# Reading a nanobody interface on a carrier domain

The target is a carrier domain-containing protein from Nitrospina sp., and the chain shown may be only one domain of it. Carrier domains typically ferry covalently attached intermediates between enzymes. The binder is a nanobody of 122 residues, numbered sequentially along the chain rather than by an antibody scheme.

Target sequence: MSNVEIDREKIVSELIHFFQTEFPNPGIELTRTSDLPSLFLIDSLRVLTTVIHLEQQFGISLVESDINADIFQNIESLTNFVLTKLSTT

Starting binder sequence: QVQLQESGGGLVQAGGSLRLSCAASGRTLSTYAFGWFRQAPGKEREFVAAVRRNGSPIYNADSVKGRFTISRDNAKNTVSLQMNSLKPEDTAVYYCAAILVRRGTYESDVYWGQGTQVTVSS

Structure prediction before any mutation:
Amino acid sequence: MSNVEIDREKIVSELIHFFQTEFPNPGIELTRTSDLPSLFLIDSLRVLTTVIHLEQQFGISLVESDINADIFQNIESLTNFVLTKLSTT
Amino acid sequence: QVQLQESGGGLVQAGGSLRLSCAASGRTLSTYAFGWFRQAPGKEREFVAAVRRNGSPIYNADSVKGRFTISRDNAKNTVSLQMNSLKPEDTAVYYCAAILVRRGTYESDVYWGQGTQVTVSS
């Protein structure tokens, strides 16, 4: 597994743990493709909390245009976004 | 614990301006992000604006559309929301929130003020 693939898997694992811990939803199996808006990000406080977490955990900065349904759709889209931000930071 | 008190709400005509203020006490303001949320009758509470620990802002661009400015003054323990070009759809109870998201443990602390009513008449 390449270093990029290892970094991707670490980010995936971290995000899954974050959502399960911060926004517990017992009985829901959270996977890379689980729909975050309907299952976890059900209100704007949770979205803001997630933005703050992404910035603090990964040392990245989000702008307003980054806070959208495509990026926050699931763990996979969030992971791709984090990797993109880390490559340009 | 953090205690928050909002002020500056009231009745204003469309196109007018209001400045909301949030006084924070009980803890060091510098460790928290602060946010303004609003709740209109029959709707869920929605994010309006936040200010990071370092003072940089985040806006809900769709609802704010450049009309609002959030700022913080750590020396005075205050957070402000300058609202310009107000519209009737901005009518809501506005809540200040203090938010601490802990790295590592993933637990967050959120404290809410009691809210201040903003009413924008047409």

The site is mostly helical. Leu45, Leu48, Val51 and Ile52 of the target offer a greasy surface, and acidic residues, among them Glu14, Glu22, Glu55 and Glu64, surround it. Loop residues Ser61, Leu62 and Ile67 complete the site.

In the starting model, the binder's Phe37, Phe47, Ala50, Ile99 and Val110 meet the target's leucines. Arg52 pairs with the target's Glu55, Tyr106 nestles among Glu14, His17, Phe18, Thr21 and His53, and Ser108 hydrogen-bonds to Glu22. Everything said here about binding, structures and outcomes alike, is inferred by computation; none of it is measured.

Each trial makes one swap in the reference, the best design so far. Try to guess each answer before reading on.

## Trial 1: Glu107Tyr

Assess whether the Glu107Tyr variant is likely to gain or lose affinity for the target.

Likely to lose affinity, and the predicted drop is large. The reference stays as it is. Position 107 is in CDR3, where the binder's glutamate only grazes the target's Glu22. The tyrosine's backbone gains a hydrogen bond to Glu22, so the contacts alone do not explain the loss. The much bulkier aromatic ring may fit poorly here.

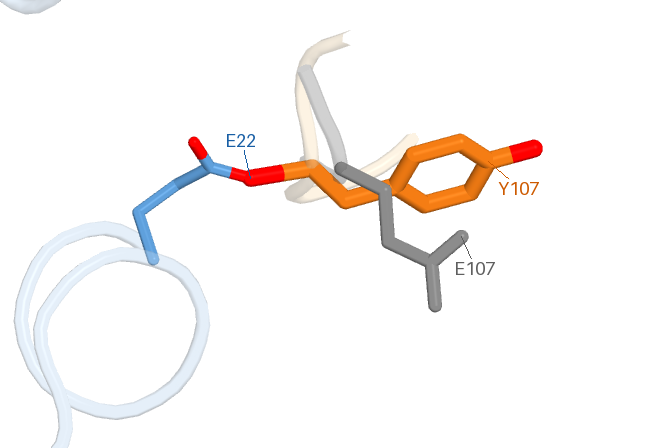
Close-up of Glu107Tyr with the target's Glu22; the old side chain is gray, the new one orange and the target blue. Each close-up shows one of several predicted models, with close polar atoms joined by dashes; the text follows the consensus of the predictions, so the two can differ.

## Trial 2: Val110Ile

Gain, loss or no change from Val110Ile?

A predicted loss, of plain size, so the reference stands. Val110, in CDR3, rests against the target's Leu45, and isoleucine does too. Elsewhere, the binder's Ile99 loses its contact with Leu45, and Val101 loses its backbone hydrogen bond to the target's Gln56. Isoleucine is equally greasy but larger, and the added bulk may disturb its neighbors.

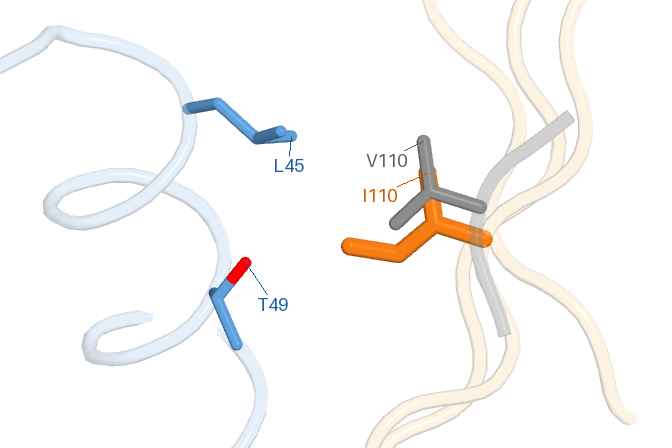
Close-up of Val110Ile with the target's Leu45 and Thr49.

## Trial 3: Tyr59Gly

How does the Tyr59Gly variant stack up against the reference on binding?

Behind it, by a plain margin in the predictions; the reference is kept. Tyr59, in CDR2, makes a backbone hydrogen bond to the target's Glu64, which glycine merely brushes. Other binder residues partly compensate: Ala33 reaches Ile52, while Asn60 and Lys65 both engage Glu64. Yet Phe47 loses its contact with the target's Leu48. Removing a large aromatic side chain probably leaves this edge less well filled.

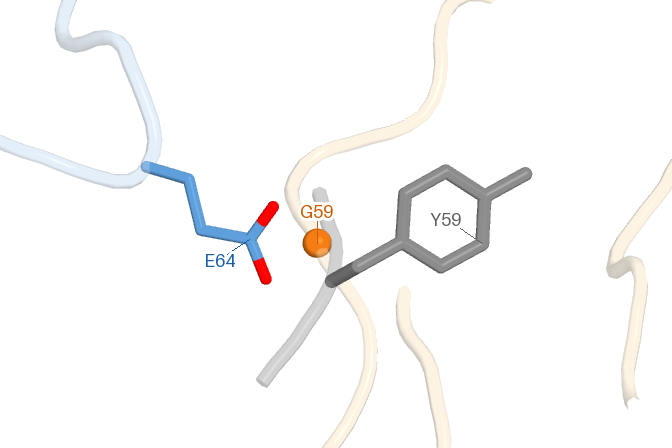
Close-up of Tyr59Gly with the target's Glu64.

## Trial 4: Tyr106Met

Is the Tyr106Met variant a poorer binder of the target than the reference?

Yes, a much poorer binder by prediction, and the swap is dropped. Tyr106, in CDR3, sits among the target's Glu14, His17, Phe18, Thr21 and His53. With methionine the model settles on no trustworthy arrangement, so there are no new contacts to compare. Methionine is neither aromatic nor able to offer a hydroxyl, which may suit this mixed pocket badly.

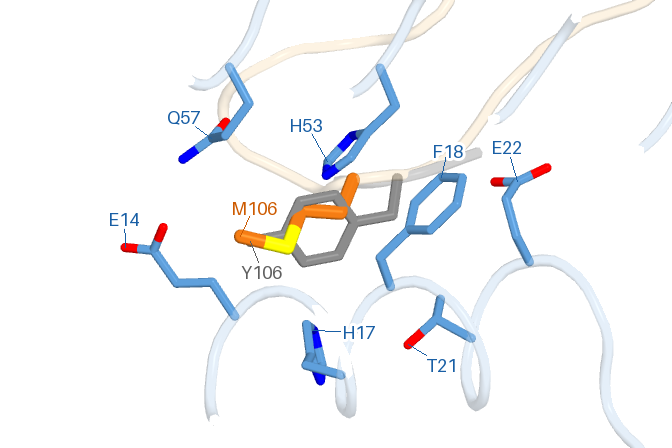
Close-up of Tyr106Met with the target's Glu14, His17, Phe18, Thr21, Glu22, His53 and Gln57.

## Trial 5: Ile99Lys

Assess whether the Ile99Lys variant is likely to gain or lose affinity for the target.

Likely to lose affinity, with a large predicted drop. The reference is unchanged. Ile99, in CDR3, lies against the target's Leu45 and Leu48. The lysine version gives no reliable placement, so its contacts cannot be read. A charged side chain is a likely misfit where a greasy one met two leucines.

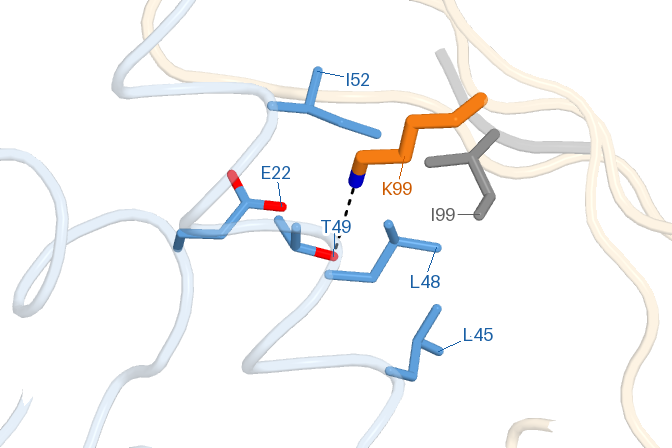
Close-up of Ile99Lys with the target's Glu22, Leu45, Leu48, Thr49 and Ile52.

## Trial 6: Arg103Pro

Gain, loss or no change from Arg103Pro?

A predicted gain, of plain size; the proline variant becomes the reference. In CDR3, the binder's Arg103 lies along the target's Gln56 and its side chain hydrogen-bonds to that residue's backbone. Proline gives up the bond and only skims Gln56. The contacts therefore do not explain the predicted gain, though they do suggest that the arginine's bond was dispensable.

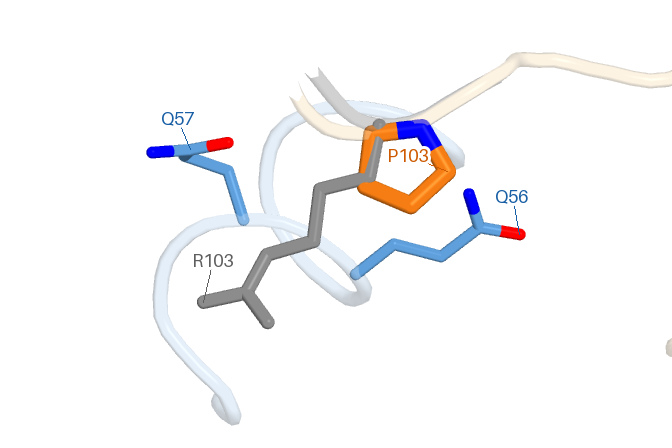
Close-up of Arg103Pro with the target's Gln56 and Gln57.

## Trial 7: Val110Thr

How does the Val110Thr variant stack up against the reference on binding?

Roughly level, as modelled, so the swap is not carried forward. Threonine keeps the CDR3 contact that Val110 makes with the target's Leu45. The two side chains are close in size, which may be why exchanging a methyl group for a hydroxyl matters so little.

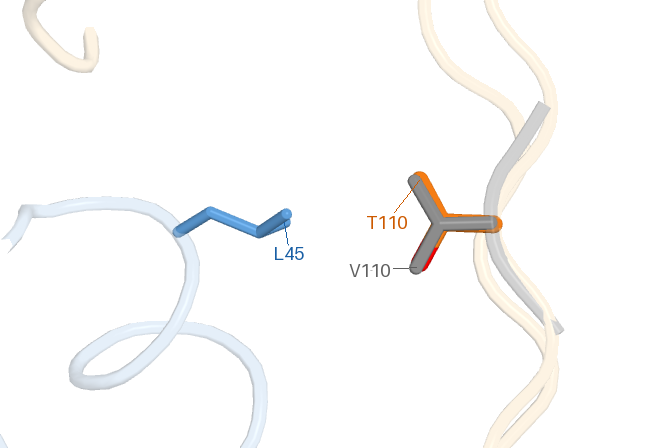
Close-up of Val110Thr with the target's Leu45.

## Trial 8: Ile99Tyr

Is the Ile99Tyr variant a poorer binder of the target than the reference?

Yes, and by a wide margin in the predictions; the reference stays. In the current reference, the CDR3 residue Ile99 touches the target's Leu45, Leu48 and Ile52. Tyrosine yields no dependable pose, so nothing can be said of its contacts. Its ring is much larger than isoleucine and carries a polar hydroxyl, either of which could be unwelcome in this greasy spot.

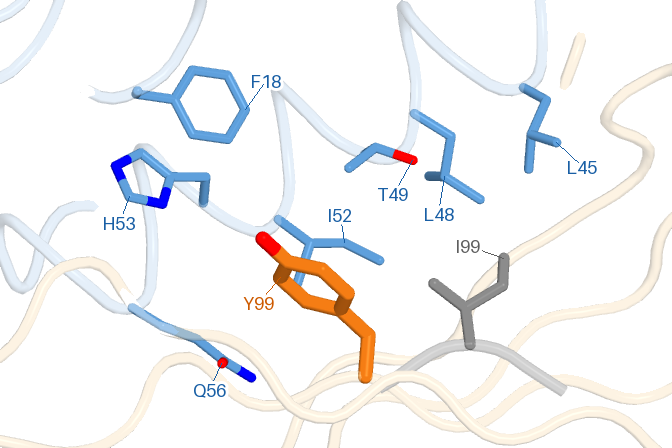
Close-up of Ile99Tyr with the target's Phe18, Leu45, Leu48, Thr49, Ile52, His53 and Gln56.

## Trial 9: Arg52Asn

Assess whether the Arg52Asn variant is likely to gain or lose affinity for the target.

Likely to lose affinity, to a plain degree, and the reference holds. Arg52, in CDR2, forms a salt bridge with the target's Glu55, and its side chain hydrogen-bonds to the backbone of Leu62. Asparagine, shorter and uncharged, keeps only a faint touch on Glu55. The binder's Ala33 and Tyr59 pick up contacts with Ile52, Val51 and Glu64, but these apparently do not make up for the lost charge pairing.

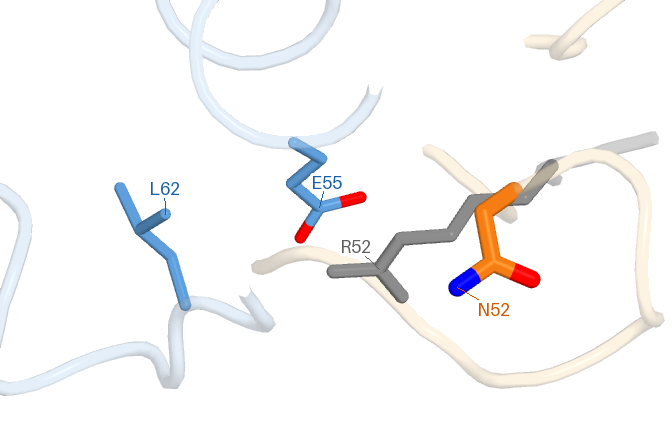
Close-up of Arg52Asn with the target's Glu55 and Leu62.

## Trial 10: Tyr106Gly

Gain, loss or no change from Tyr106Gly?

No change to speak of in the predictions, and the reference keeps its tyrosine. In CDR3, Tyr106 hydrogen-bonds to the target's Glu14 and also lies against His17, Phe18, Thr21 and His53. Glycine leaves only light touches on Phe18, Glu22 and His53, while the binder's Val101 gains contact with Thr49. So much contact lost at so little cost is not explained by the model's contacts.

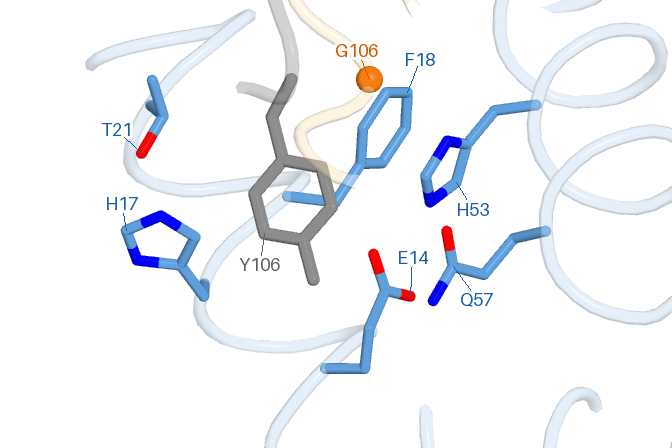
Close-up of Tyr106Gly with the target's Glu14, His17, Phe18, Thr21, His53 and Gln57.

## Trial 11: Ala33Thr

How does the Ala33Thr variant stack up against the reference on binding?

Ahead of it, by a plain predicted margin, so threonine joins the reference. Position 33 is in CDR1, where the binder's small alanine only just meets the target's Ile52. Threonine rests firmly against it. The somewhat larger side chain probably fills space that alanine leaves open.

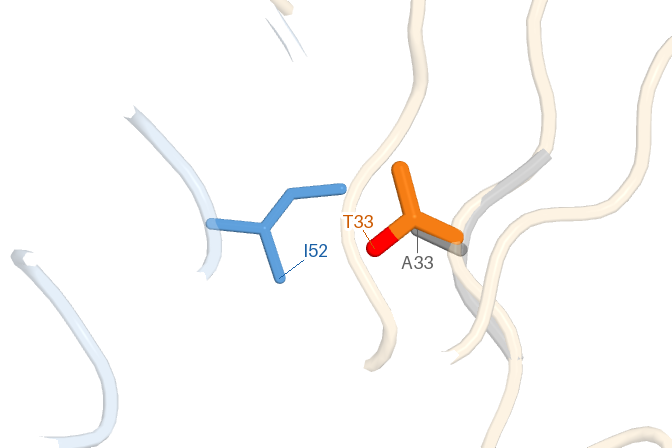
Close-up of Ala33Thr with the target's Ile52.

## Trial 12: Val110Lys

Is the Val110Lys variant a poorer binder of the target than the reference?

Yes, a poorer binder by prediction, to a plain degree; valine is retained. Lysine at this CDR3 position keeps the contact with the target's Leu45, adds Thr49 and forms a salt bridge with Glu22. The new charge pairing does not rescue it. Like isoleucine before it, lysine is larger than valine, and size may be what counts against both.

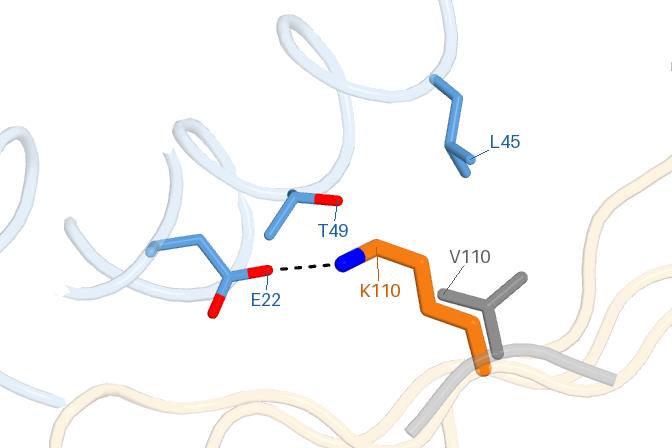
Close-up of Val110Lys with the target's Glu22, Leu45 and Thr49.

## Trial 13: Glu107Lys

Assess whether the Glu107Lys variant is likely to gain or lose affinity for the target.

Likely neither; the predicted affinity holds, and the reference is unchanged. In CDR3, Glu107 lightly touches the target's Glu22, and lysine lightly touches Thr21 and Glu22. The charge is reversed in front of an acidic residue, yet no salt bridge appears, which may be why nothing is gained.

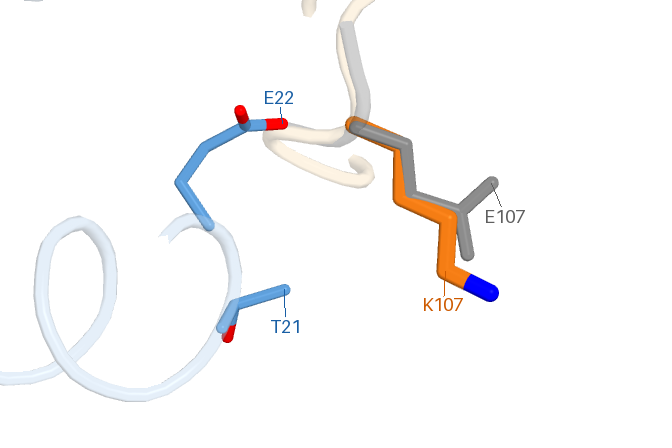
Close-up of Glu107Lys with the target's Thr21 and Glu22.

## Trial 14: Ala50Leu

Gain, loss or no change from Ala50Leu?

A loss, and a large one by prediction, so alanine stays in the reference. Ala50, in CDR2, sits on the target's Leu48, and leucine does as well. The binder's Ile58 gains contact with Ile67, but Ile99 loses its hold on Leu48. Leucine is much bulkier than alanine and may crowd an already filled spot.

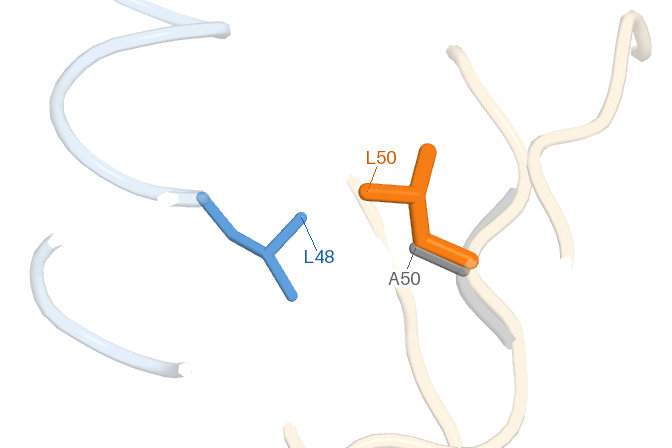
Close-up of Ala50Leu with the target's Leu48.

## Trial 15: Ile58Leu

How does the Ile58Leu variant stack up against the reference on binding?

Ahead of it, by a plain margin as modelled, and leucine enters the reference. In CDR2, Ile58 only grazes the target's Leu48, Val51, Glu64 and Ile67, whereas leucine settles on Val51. The neighboring Tyr59 now meets Leu48, Val51 and Ile67, though it gives up its backbone bond to Glu64. Phe37 also loses Ser44, and Ile99 loses Leu45. The added greasy contact probably outweighs these losses.

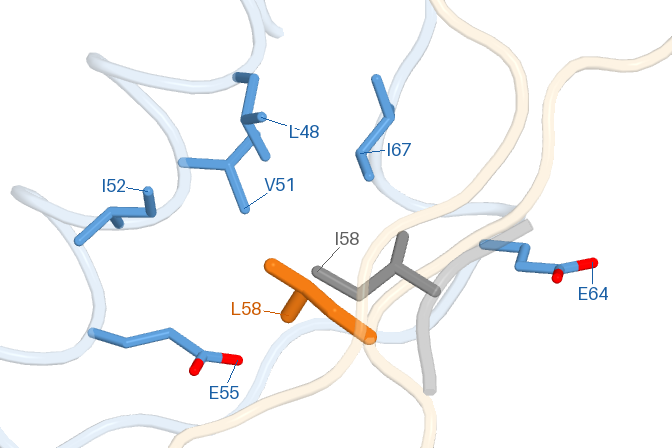
Close-up of Ile58Leu with the target's Leu48, Val51, Ile52, Glu55, Glu64 and Ile67.

## Trial 16: Tyr106Gly

Is the Tyr106Gly variant, now made in the updated reference, a poorer binder of the target than that reference?

No, an equivalent binder by prediction, and the swap is not adopted. The CDR3 tyrosine again gives up its hydrogen bond to the target's Glu14 and its contacts with His17, Phe18, Thr21 and His53, leaving glycine with slight touches on Phe18, Glu22 and His53. As before, the contacts do not account for so small an effect.

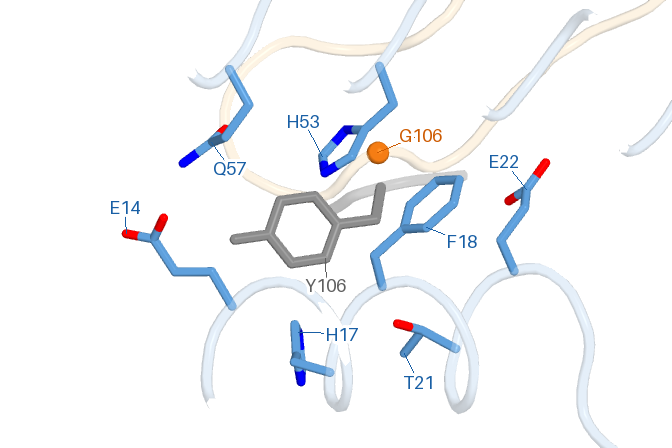
Close-up of Tyr106Gly with the target's Glu14, His17, Phe18, Thr21, Glu22, His53 and Gln57.

## The best design

The overall best is the variant from trial 15, which carries Arg103Pro + Ala33Thr + Ile58Leu. It is predicted to bind far better than the starting design, and its modelled interface is confident.

Final binder sequence: QVQLQESGGGLVQAGGSLRLSCAASGRTLSTYTFGWFRQAPGKEREFVAAVRRNGSPLYNADSVKGRFTISRDNAKNTVSLQMNSLKPEDTAVYYCAAILVRPGTYESDVYWGQGTQVTVSS

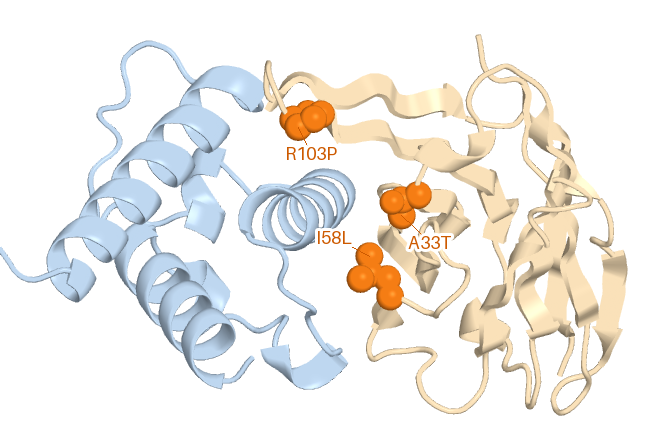
The whole final complex, with the target pale blue, the binder pale orange and the side chains that differ from the start shown as orange spheres.

## What this target wants from a binder

The predictions favor a compact, greasy center over the target's Leu45, Leu48, Val51 and Ile52. Position 99 should stay isoleucine among the residues tried, since both lysine and tyrosine carry a heavy predicted cost. Position 50 favors small alanine over leucine. Position 110 favors valine or threonine, and the larger isoleucine and lysine are both predicted to do worse, even when lysine finds a salt bridge. Threonine at 33 and leucine at 58 probably fill gaps that their predecessors leave. Phe37 and Phe47 also touch this center, but neither is tested.

At the rim, the predictions favor a long, positively charged side chain at 52 to pair with the target's Glu55, and tyrosine over glycine at 59. Ser108 bonds to the target's Glu22 in both the starting and final models, though no swap probes it.

Some contacts appear to matter less than they might seem to. The predictions favor proline over arginine at 103, for reasons the contacts do not show. Position 106 tolerates glycine but not methionine, so its tyrosine is not clearly essential. Position 107 accepts either charge but not tyrosine. What to avoid, on these predictions, is added bulk at 50 and 110, an aromatic ring at 107, and a charge or a large ring at 99. Nor should a new hydrogen bond or salt bridge be taken as a sign of stronger predicted binding, since the swaps that gain one at 107 and 110 are both expected to bind less well.